Designing a nanobody against Arabidopsis glycine cleavage system H protein 3

The binder covers a surface of strands and loops, with a helix at its edge, where glutamates lie among nonpolar side chains. This surface belongs to the target, the lipoyl-binding domain of mitochondrial glycine cleavage system H protein 3 from Arabidopsis thaliana.

Target sequence: VATIGITDHAQDHLGEVVFVELPEANSSVSKEKSFGAVESVKATSEILSPISGEVIEVNTKLTESPGLINSSPYEDGWMIKVK

Starting nanobody: QVQLVESGGALVQPGGSLRLSCAASGFTLSTYNVRWYRQAPGKEREWVAAIFFPDNRRTYEDSVKGRFTISRDDARNTVYLQMNSLKPEDTAVYYCAAREIKLRGGKYGPTLKEHWGQGTQVTVSS

Here is the predicted structure of the unmutated complex.
Amino acid sequence: VATIGITDHAQDHLGEVVFVELPEANSSVSKEKSFGAVESVKATSEILSPISGEVIEVNTKLTESPGLINSSPYEDGWMIKVK
Amino acid sequence: QVQLVESGGALVQPGGSLRLSCAASGFTLSTYNVRWYRQAPGKEREWVAAIFFPDNRRTYEDSVKGRFTISRDDARNTVYLQMNSLKPEDTAVYYCAAREIKLRGGKYGPTLKEHWGQGTQVTVSS
């Protein structure tokens, strides 16, 4: 199982995240294809998957608290889990 | 025909003021997130300010806070950037971009539709 999110450097470059679009659980993601999007104060960015697989979990806290990507990129700010 | 047009760029002395306009035609700007960017010669384009739909929240890059103010005039279908206390490092081509916002699943979020202006030159020099 792989946990997918963005790095501390990436969140710092993006600026304050205000919206996150995530896929449905039990959907598929493909390597180097968009699985979601992040809107920051600076821009809207698509997030590409580093791997192909099935989405088994989605971090629904990001819908209400998108700033977790900025404050906790490696703990609470994870986006999807893929097998 | 859908268009964003920036205007108001000029040569000004340090400490001076300018107001840039970003006028939309062919679509309603009031339901878009609008951002200003700038690009100085030999540098990458950088974000300057944003105004968000629907709450009109305004955000600024740190170096312009307190000097620049973004605003929206829905009647004129225009977004403004008021630039005060201008410095030589503010010299750049200024661009506006508009990102469509729609209600999706009970929450406002961006779509793939984005429009850019052509840019307006601001030069701050004595």

All structures and binding outcomes here are computed, not measured. Numbering runs sequentially along each chain, not by an antibody scheme. Each variant changes the working design, the best nanobody so far.

1. Problem: In CDR2, R57 forms a salt bridge with target E16, while R58 has no consistent contact. Would the R57Y, R58T variant be a stronger or weaker candidate for binding? Solution: Probably weaker, the prediction suggests, so the starting design stays. Y57 only grazes E16, and the lost charge pair may outweigh contacts gained elsewhere.

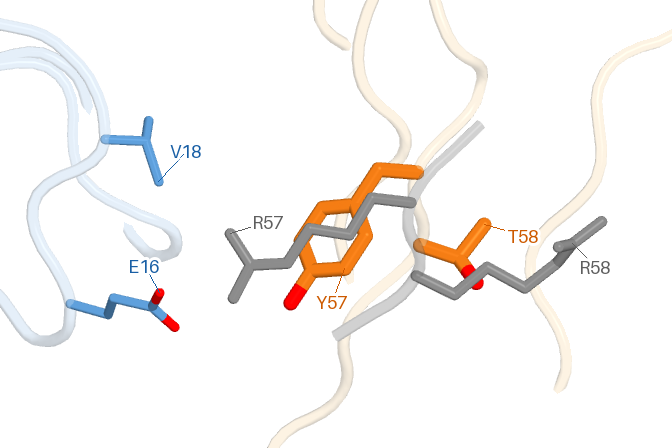
R57Y and R58T near target E16 and V18, with old side chains gray, new ones orange and target residues blue. Each close-up shows one of several predicted models, with close polar atoms joined by dashes; the text follows the consensus of the predictions, so the two can differ.

2. Problem: N33 in CDR1 hydrogen-bonds to target E39, F52 in CDR2 rests against target V41, and R104 in CDR3 pairs with target E21. True or false: N33K, F52M and R104K together would favor binding. Solution: False; they are predicted to disfavor it. The variant cannot be placed reliably, so contacts offer no explanation.

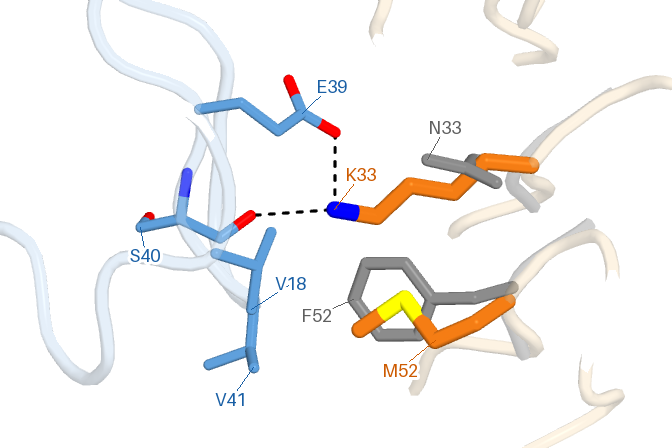
N33K and F52M near target V18, E39 and V41.

3. Problem: R57 pairs with target E16, and R99 in CDR3 lies against target T44. Verdict on R57L with R99S? Solution: About neutral in the prediction, and neither is kept. L57 leaves E16 and S99 only brushes T44. New packing, including binder F52 against target V18, may compensate.

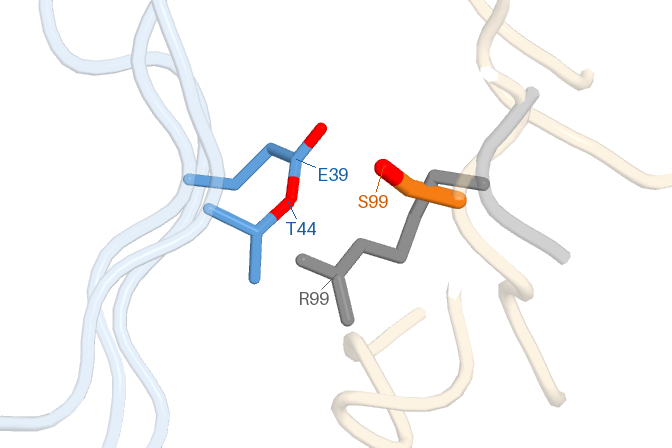
R99S beside target E39 and T44.

4. Problem: R57 pairs with target E16, and G109 in CDR3 skims target F19. Gain, loss or no change from R57F with G109W? Solution: A predicted loss. No dependable pose emerges, so poor accommodation of the aromatic rings is only a guess.

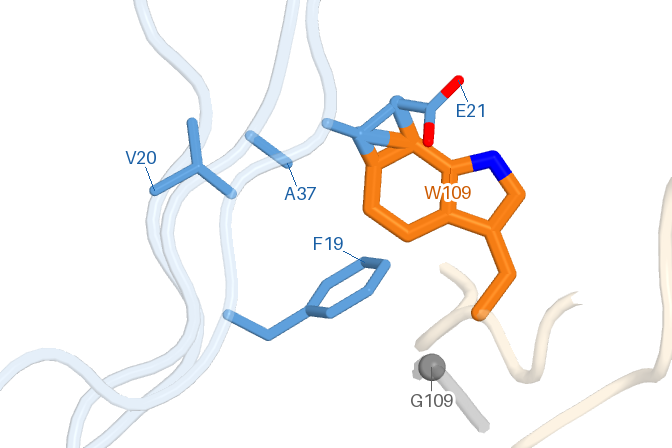
G109W near target F19, E21 and A37.

5. Problem: R57 pairs with target E16; in CDR3, K107 meets target T63 and P110 covers target F19, E39 and T44. Would the R57H, K107H, P110W variant be a stronger or weaker candidate? Solution: Weaker, by prediction, with its placement uncertain. Replacing a compact, rigid proline may disturb the loop, but no change is tested alone.

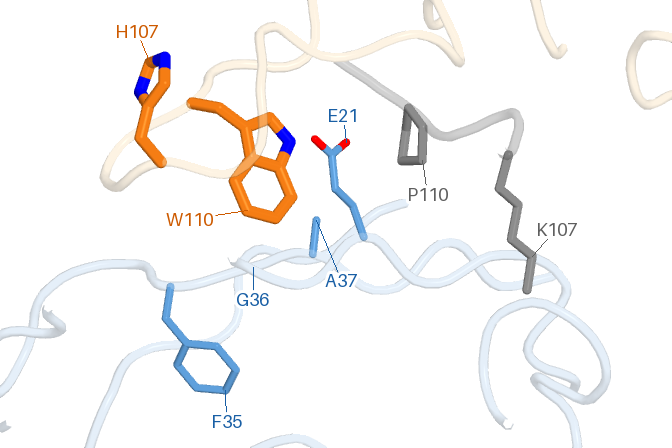
P110W and K107H near target E21, F35 and A37, with the old binder overlaid on the new pose.

6. Problem: K107 rests against target T63, and G109 hardly reaches target F19. True or false: K107H with G109V would favor binding. Solution: True, as modelled, and both enter the working design. H107 keeps the T63 contact, V109 meets target E21, and binder I101 and Y108 replace binder P110 against F19. Valine may add packing while restraining a flexible loop, though either change could contribute.

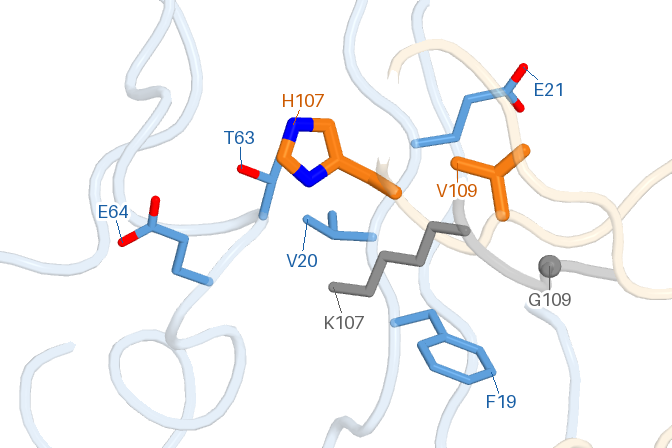
K107H and G109V near target F19, E21 and T63.

7. Problem: In CDR3, I101 lies against target F19, while K102 has no regular partner. Verdict on I101L with K102R? Solution: Predicted to be detrimental. L101 loses F19, R102 only grazes target E21, and binder H107 leaves target T63. The loop appears to sit less snugly in this combination.

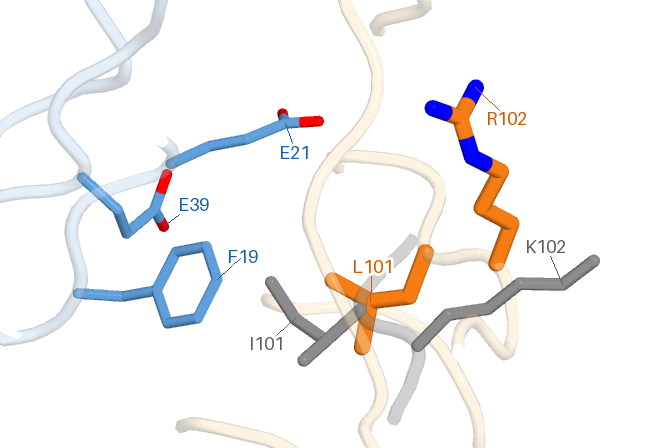
I101L and K102R near target F19, E21 and E39.

8. Problem: R35 in CDR1 forms a salt bridge with target E39, hydrogen-bonds to the backbone of target S40 and V41, and touches target K42 and A43. R99 hydrogen-bonds to target T44. Gain, loss or no change from R35V with R99L? Solution: A large predicted loss, without a reliable pose. Neither nonpolar side chain can supply arginine's charge or hydrogen bonds, a likely cause.

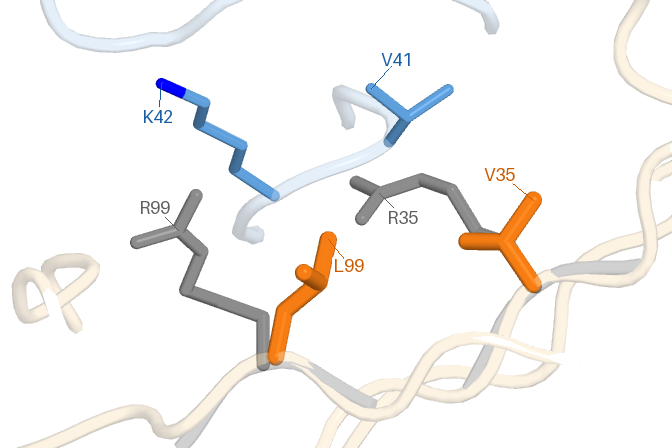
R35V and R99L with target V41 and K42, the old binder overlaid on the new pose.

9. Problem: I101 contacts target F19, and H107 contacts target T63. Would the I101L, H107R variant be a stronger or weaker candidate? Solution: It is expected to be weaker. R107 reaches F19 and hydrogen-bonds to the T63 backbone, but binder L101 and Y108 lose F19, and binder V109 loses target E21. The rearrangement seems to cost more than it supplies.

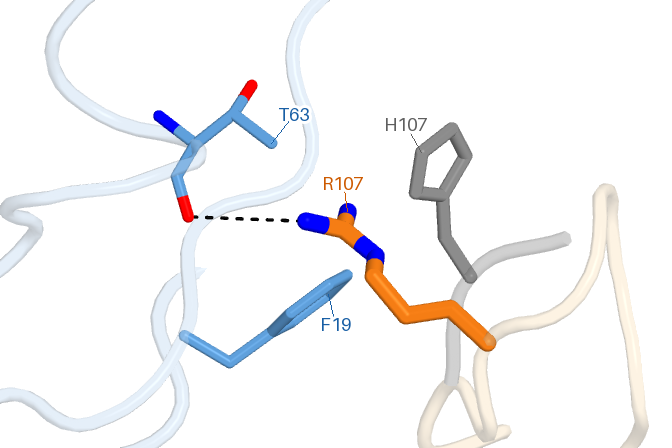
H107R near target F19 and T63, with the old binder overlaid on the new pose.

10. Problem: In CDR3, R99 hydrogen-bonds to target T44, I101 meets target F19, and T111 has no lasting contact. True or false: R99S, I101L and T111S together would favor binding. Solution: True, by prediction, and all three join the working design. S99 brushes target E39 and T44, S111 stays free, and L101 now holds F19. Binder R35 packs more extensively, and binder R104 gains a salt bridge with target E24. The small serine at 99 may let the loop settle, which could explain why leucine is accommodated here.

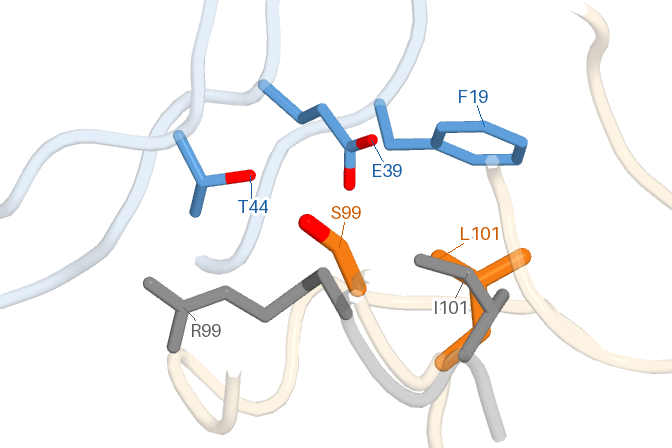
I101L and R99S near target F19, E39 and T44.

11. Problem: L103 in CDR3 has no consistent contact, and H107 rests against target T63. Verdict on L103I with H107K? Solution: Strongly detrimental, as computed. I103 remains unengaged and K107 scarcely reaches T63. Binder L101 loses target F19, and binder R104 loses a hydrogen bond to the backbone of target L22, suggesting that the disturbance spreads along CDR3.

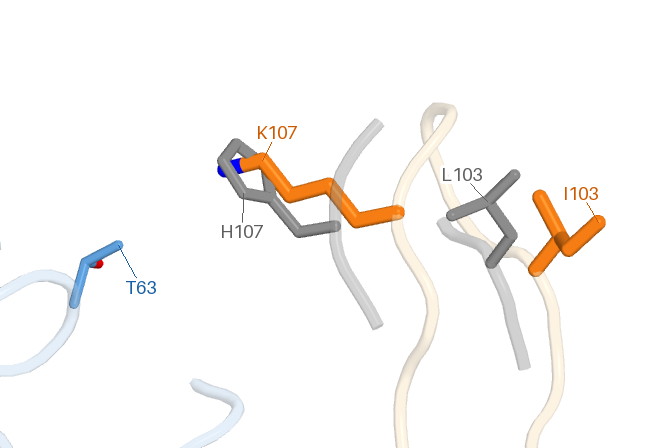
H107K and L103I with target T63, the old binder overlaid on the new pose.

12. Problem: N33 hydrogen-bonds to target E39, while R104 pairs with target E21 and E24 and bonds to the target's L22 backbone. Gain, loss or no change from N33F with R104H? Solution: A large predicted loss. F33 lies against target V18, F19 and E39, but H104 merely skims E24. Added packing apparently cannot replace the polar bonds to this acidic surface.

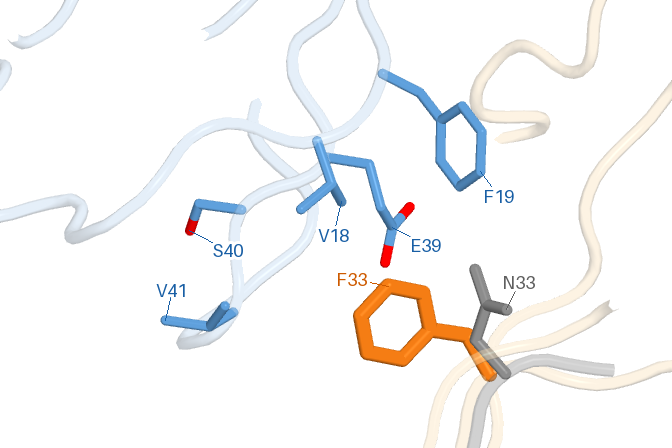
N33F among target V18, F19 and E39.

13. Problem: F52 covers target V18 and V41, R57 pairs with target E16, and V109 meets target E21. Would the F52L, R57K, V109A variant be a stronger or weaker candidate? Solution: Far weaker, as modelled. L52 and K57 keep the same partners, but A109 makes only glancing contacts and binder P110 loses target F19. Smaller side chains may fill the interface poorly, though the contacts only partly explain so large a drop.

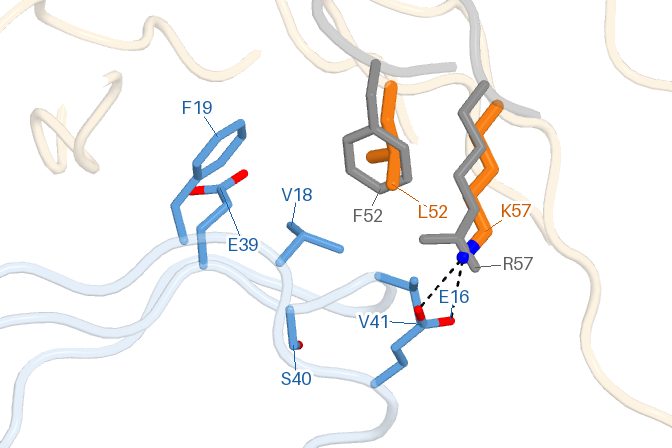
F52L and R57K near target E16, V18 and V41.

14. Problem: In CDR3, P110 nestles among target F19, V20, A37, E39 and T44, while L112 covers target A37, T44 and E46. True or false: P110H with L112Q would favor binding. Solution: False; the pair is predicted to disfavor it greatly. H110 keeps most partners and adds a backbone hydrogen bond to target E21, but Q112 only brushes E46, and binder R104 loses its E21 salt bridge. This patch seems to suit nonpolar side chains.

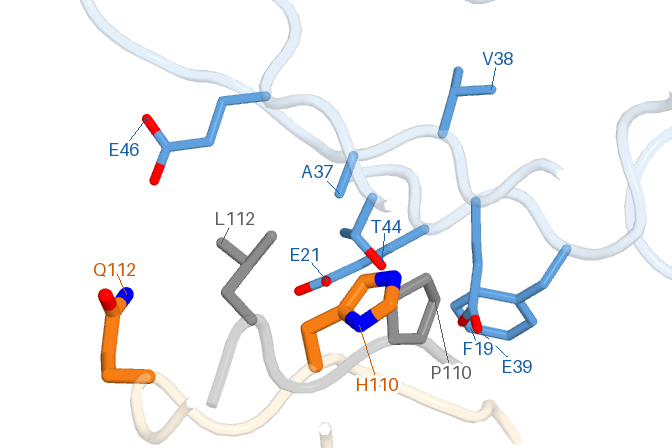
P110H and L112Q near target F19, A37, T44 and E46.

15. Problem: R57 pairs with target E16, L101 contacts target F19, and V109 contacts target E21. Verdict on R57F, L101Y and V109Y together? Solution: Predicted to be highly detrimental. The rings may crowd the interface, but there is no trustworthy pose to confirm this.

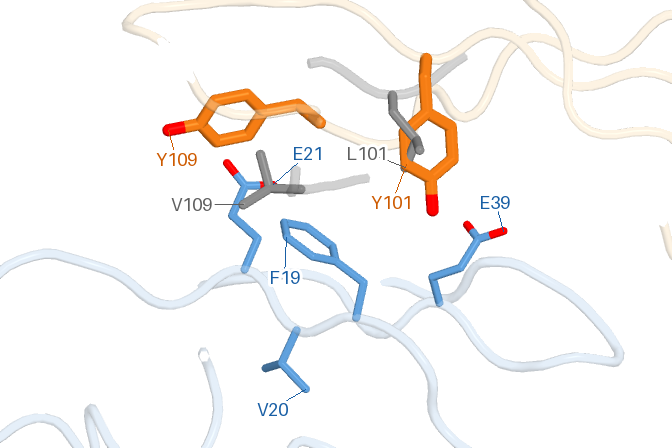
L101Y and V109Y near target F19, E21 and E39.

16. Problem: R35 engages the target from E39 to A43 through a salt bridge, hydrogen bonds and packing, and F52 covers target V18 and V41. Gain, loss or no change from R35L with F52Y? Solution: A large computed loss, with no settled pose. Both variants lacking R35 fare badly, which points to its polar network, although each carries another change.

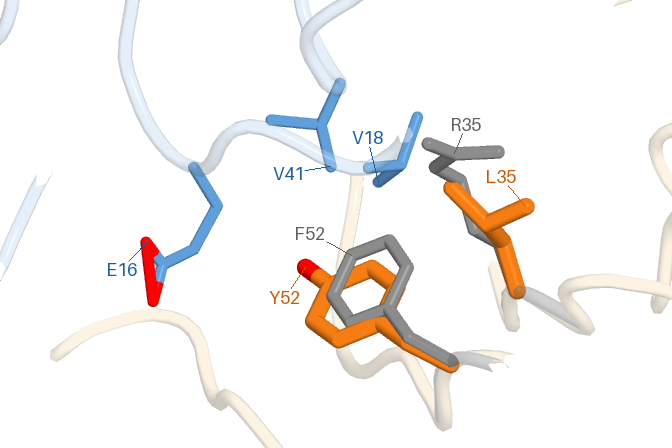
R35L and F52Y with target E16, V18 and V41, the old binder overlaid on the new pose.

17. Problem: R57 pairs with target E16, while K102 has no regular partner. Would the R57Y, K102R variant be a stronger or weaker candidate? Solution: Slightly stronger, by prediction, and both enter the working design. Y57 lies against E16 and hydrogen-bonds to it, R102 forms a salt bridge with target E21, and binder S99 bonds to target E39. Both new side chains only grazed these partners in variants 1 and 7, so their value probably depends on the surrounding sequence.

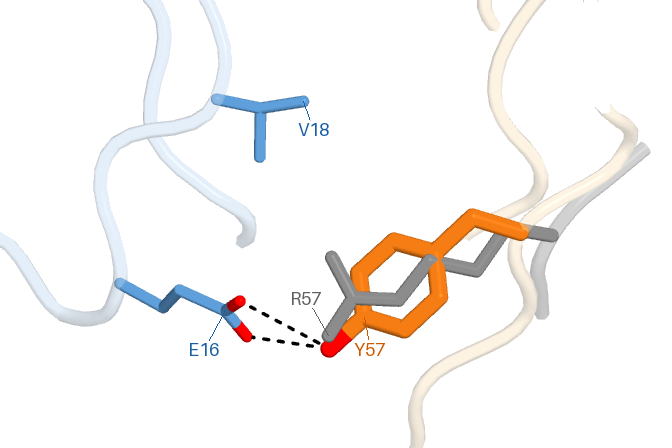
R57Y beside target E16 and V18.

18. Problem: F52 covers target V18, E39 and V41; V109 meets target E21; and L112 spans target A37, T44 and E46. True or false: F52L, V109A and L112G together would favor binding. Solution: False; predicted binding is far weaker. L52 keeps both valines and A109 contacts target F19 and E21, but G112 loses its patch and binder L101 leaves F19. Reduced nonpolar packing is the likely cost.

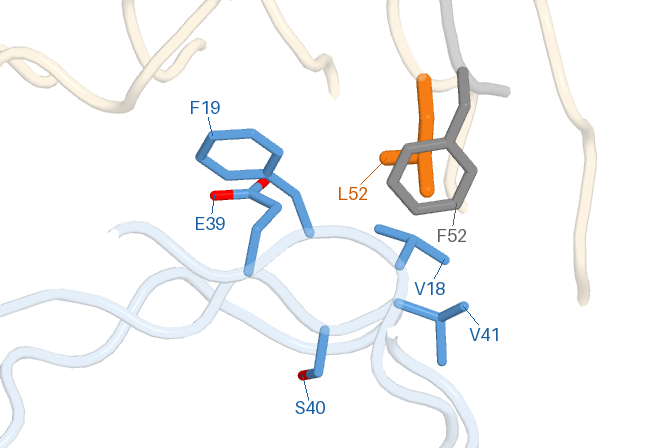
F52L near target V18, E39 and V41.

19. Problem: L101 rests against target F19, and R102 pairs with target E21. Verdict on L101Y with R102E? Solution: Strongly detrimental in the prediction. Y101 keeps F19 and hydrogen-bonds to target E39, while binder S99 loses its bond there and E102 disengages. Repulsion from E21 is plausible, and tyrosine's bulk may contribute.

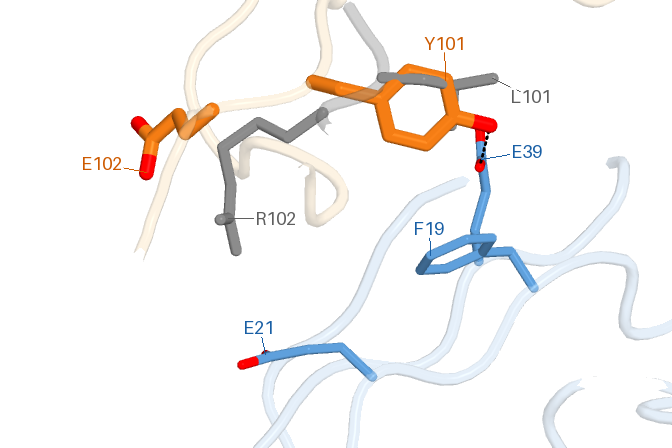
L101Y and R102E near target F19, E21 and E39.

The best design overall is variant 17, carrying R57Y, R99S, I101L, K102R, K107H, G109V and T111S. It is predicted to be a far better candidate than the start, with moderate confidence in its modelled interface.

Final nanobody: QVQLVESGGALVQPGGSLRLSCAASGFTLSTYNVRWYRQAPGKEREWVAAIFFPDNYRTYEDSVKGRFTISRDDARNTVYLQMNSLKPEDTAVYYCAASELRLRGGHYVPSLKEHWGQGTQVTVSS

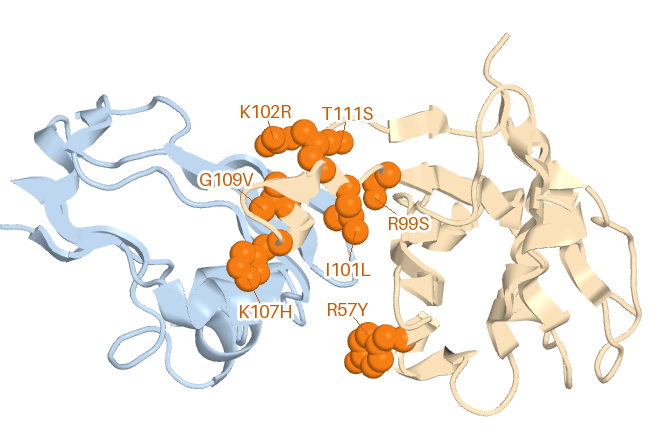
The final complex, with the target pale blue, the binder pale orange and side chains that differ from the start as orange spheres.

The predictions favor a binder that grips the target's E39–A43 segment with arginine at 35, supported by hydrogen bonds from binder N33, Y37 and W47. They also favor positive charge facing target E21 and E24, supplied by arginines at 102 and 104. Binder position 57 is more tolerant, with arginine or tyrosine able to engage target E16, depending on context.

For packing, the preferred binder has phenylalanine at 52 over target V18 and V41, an aliphatic side chain at 101 and tyrosine at 108 against target F19, valine at 109 against target E21, and proline at 110 with leucine at 112 over target A37 and T44. Serine at 99 and histidine at 107 accompany this fit.

Because the changes come in combinations, individual preferences remain inferences. Taken together, the predictions argue against removing binder R35 or R104, placing an acidic side chain at 102, shrinking 52 or 112, or putting large rings at 101, 109 or 110.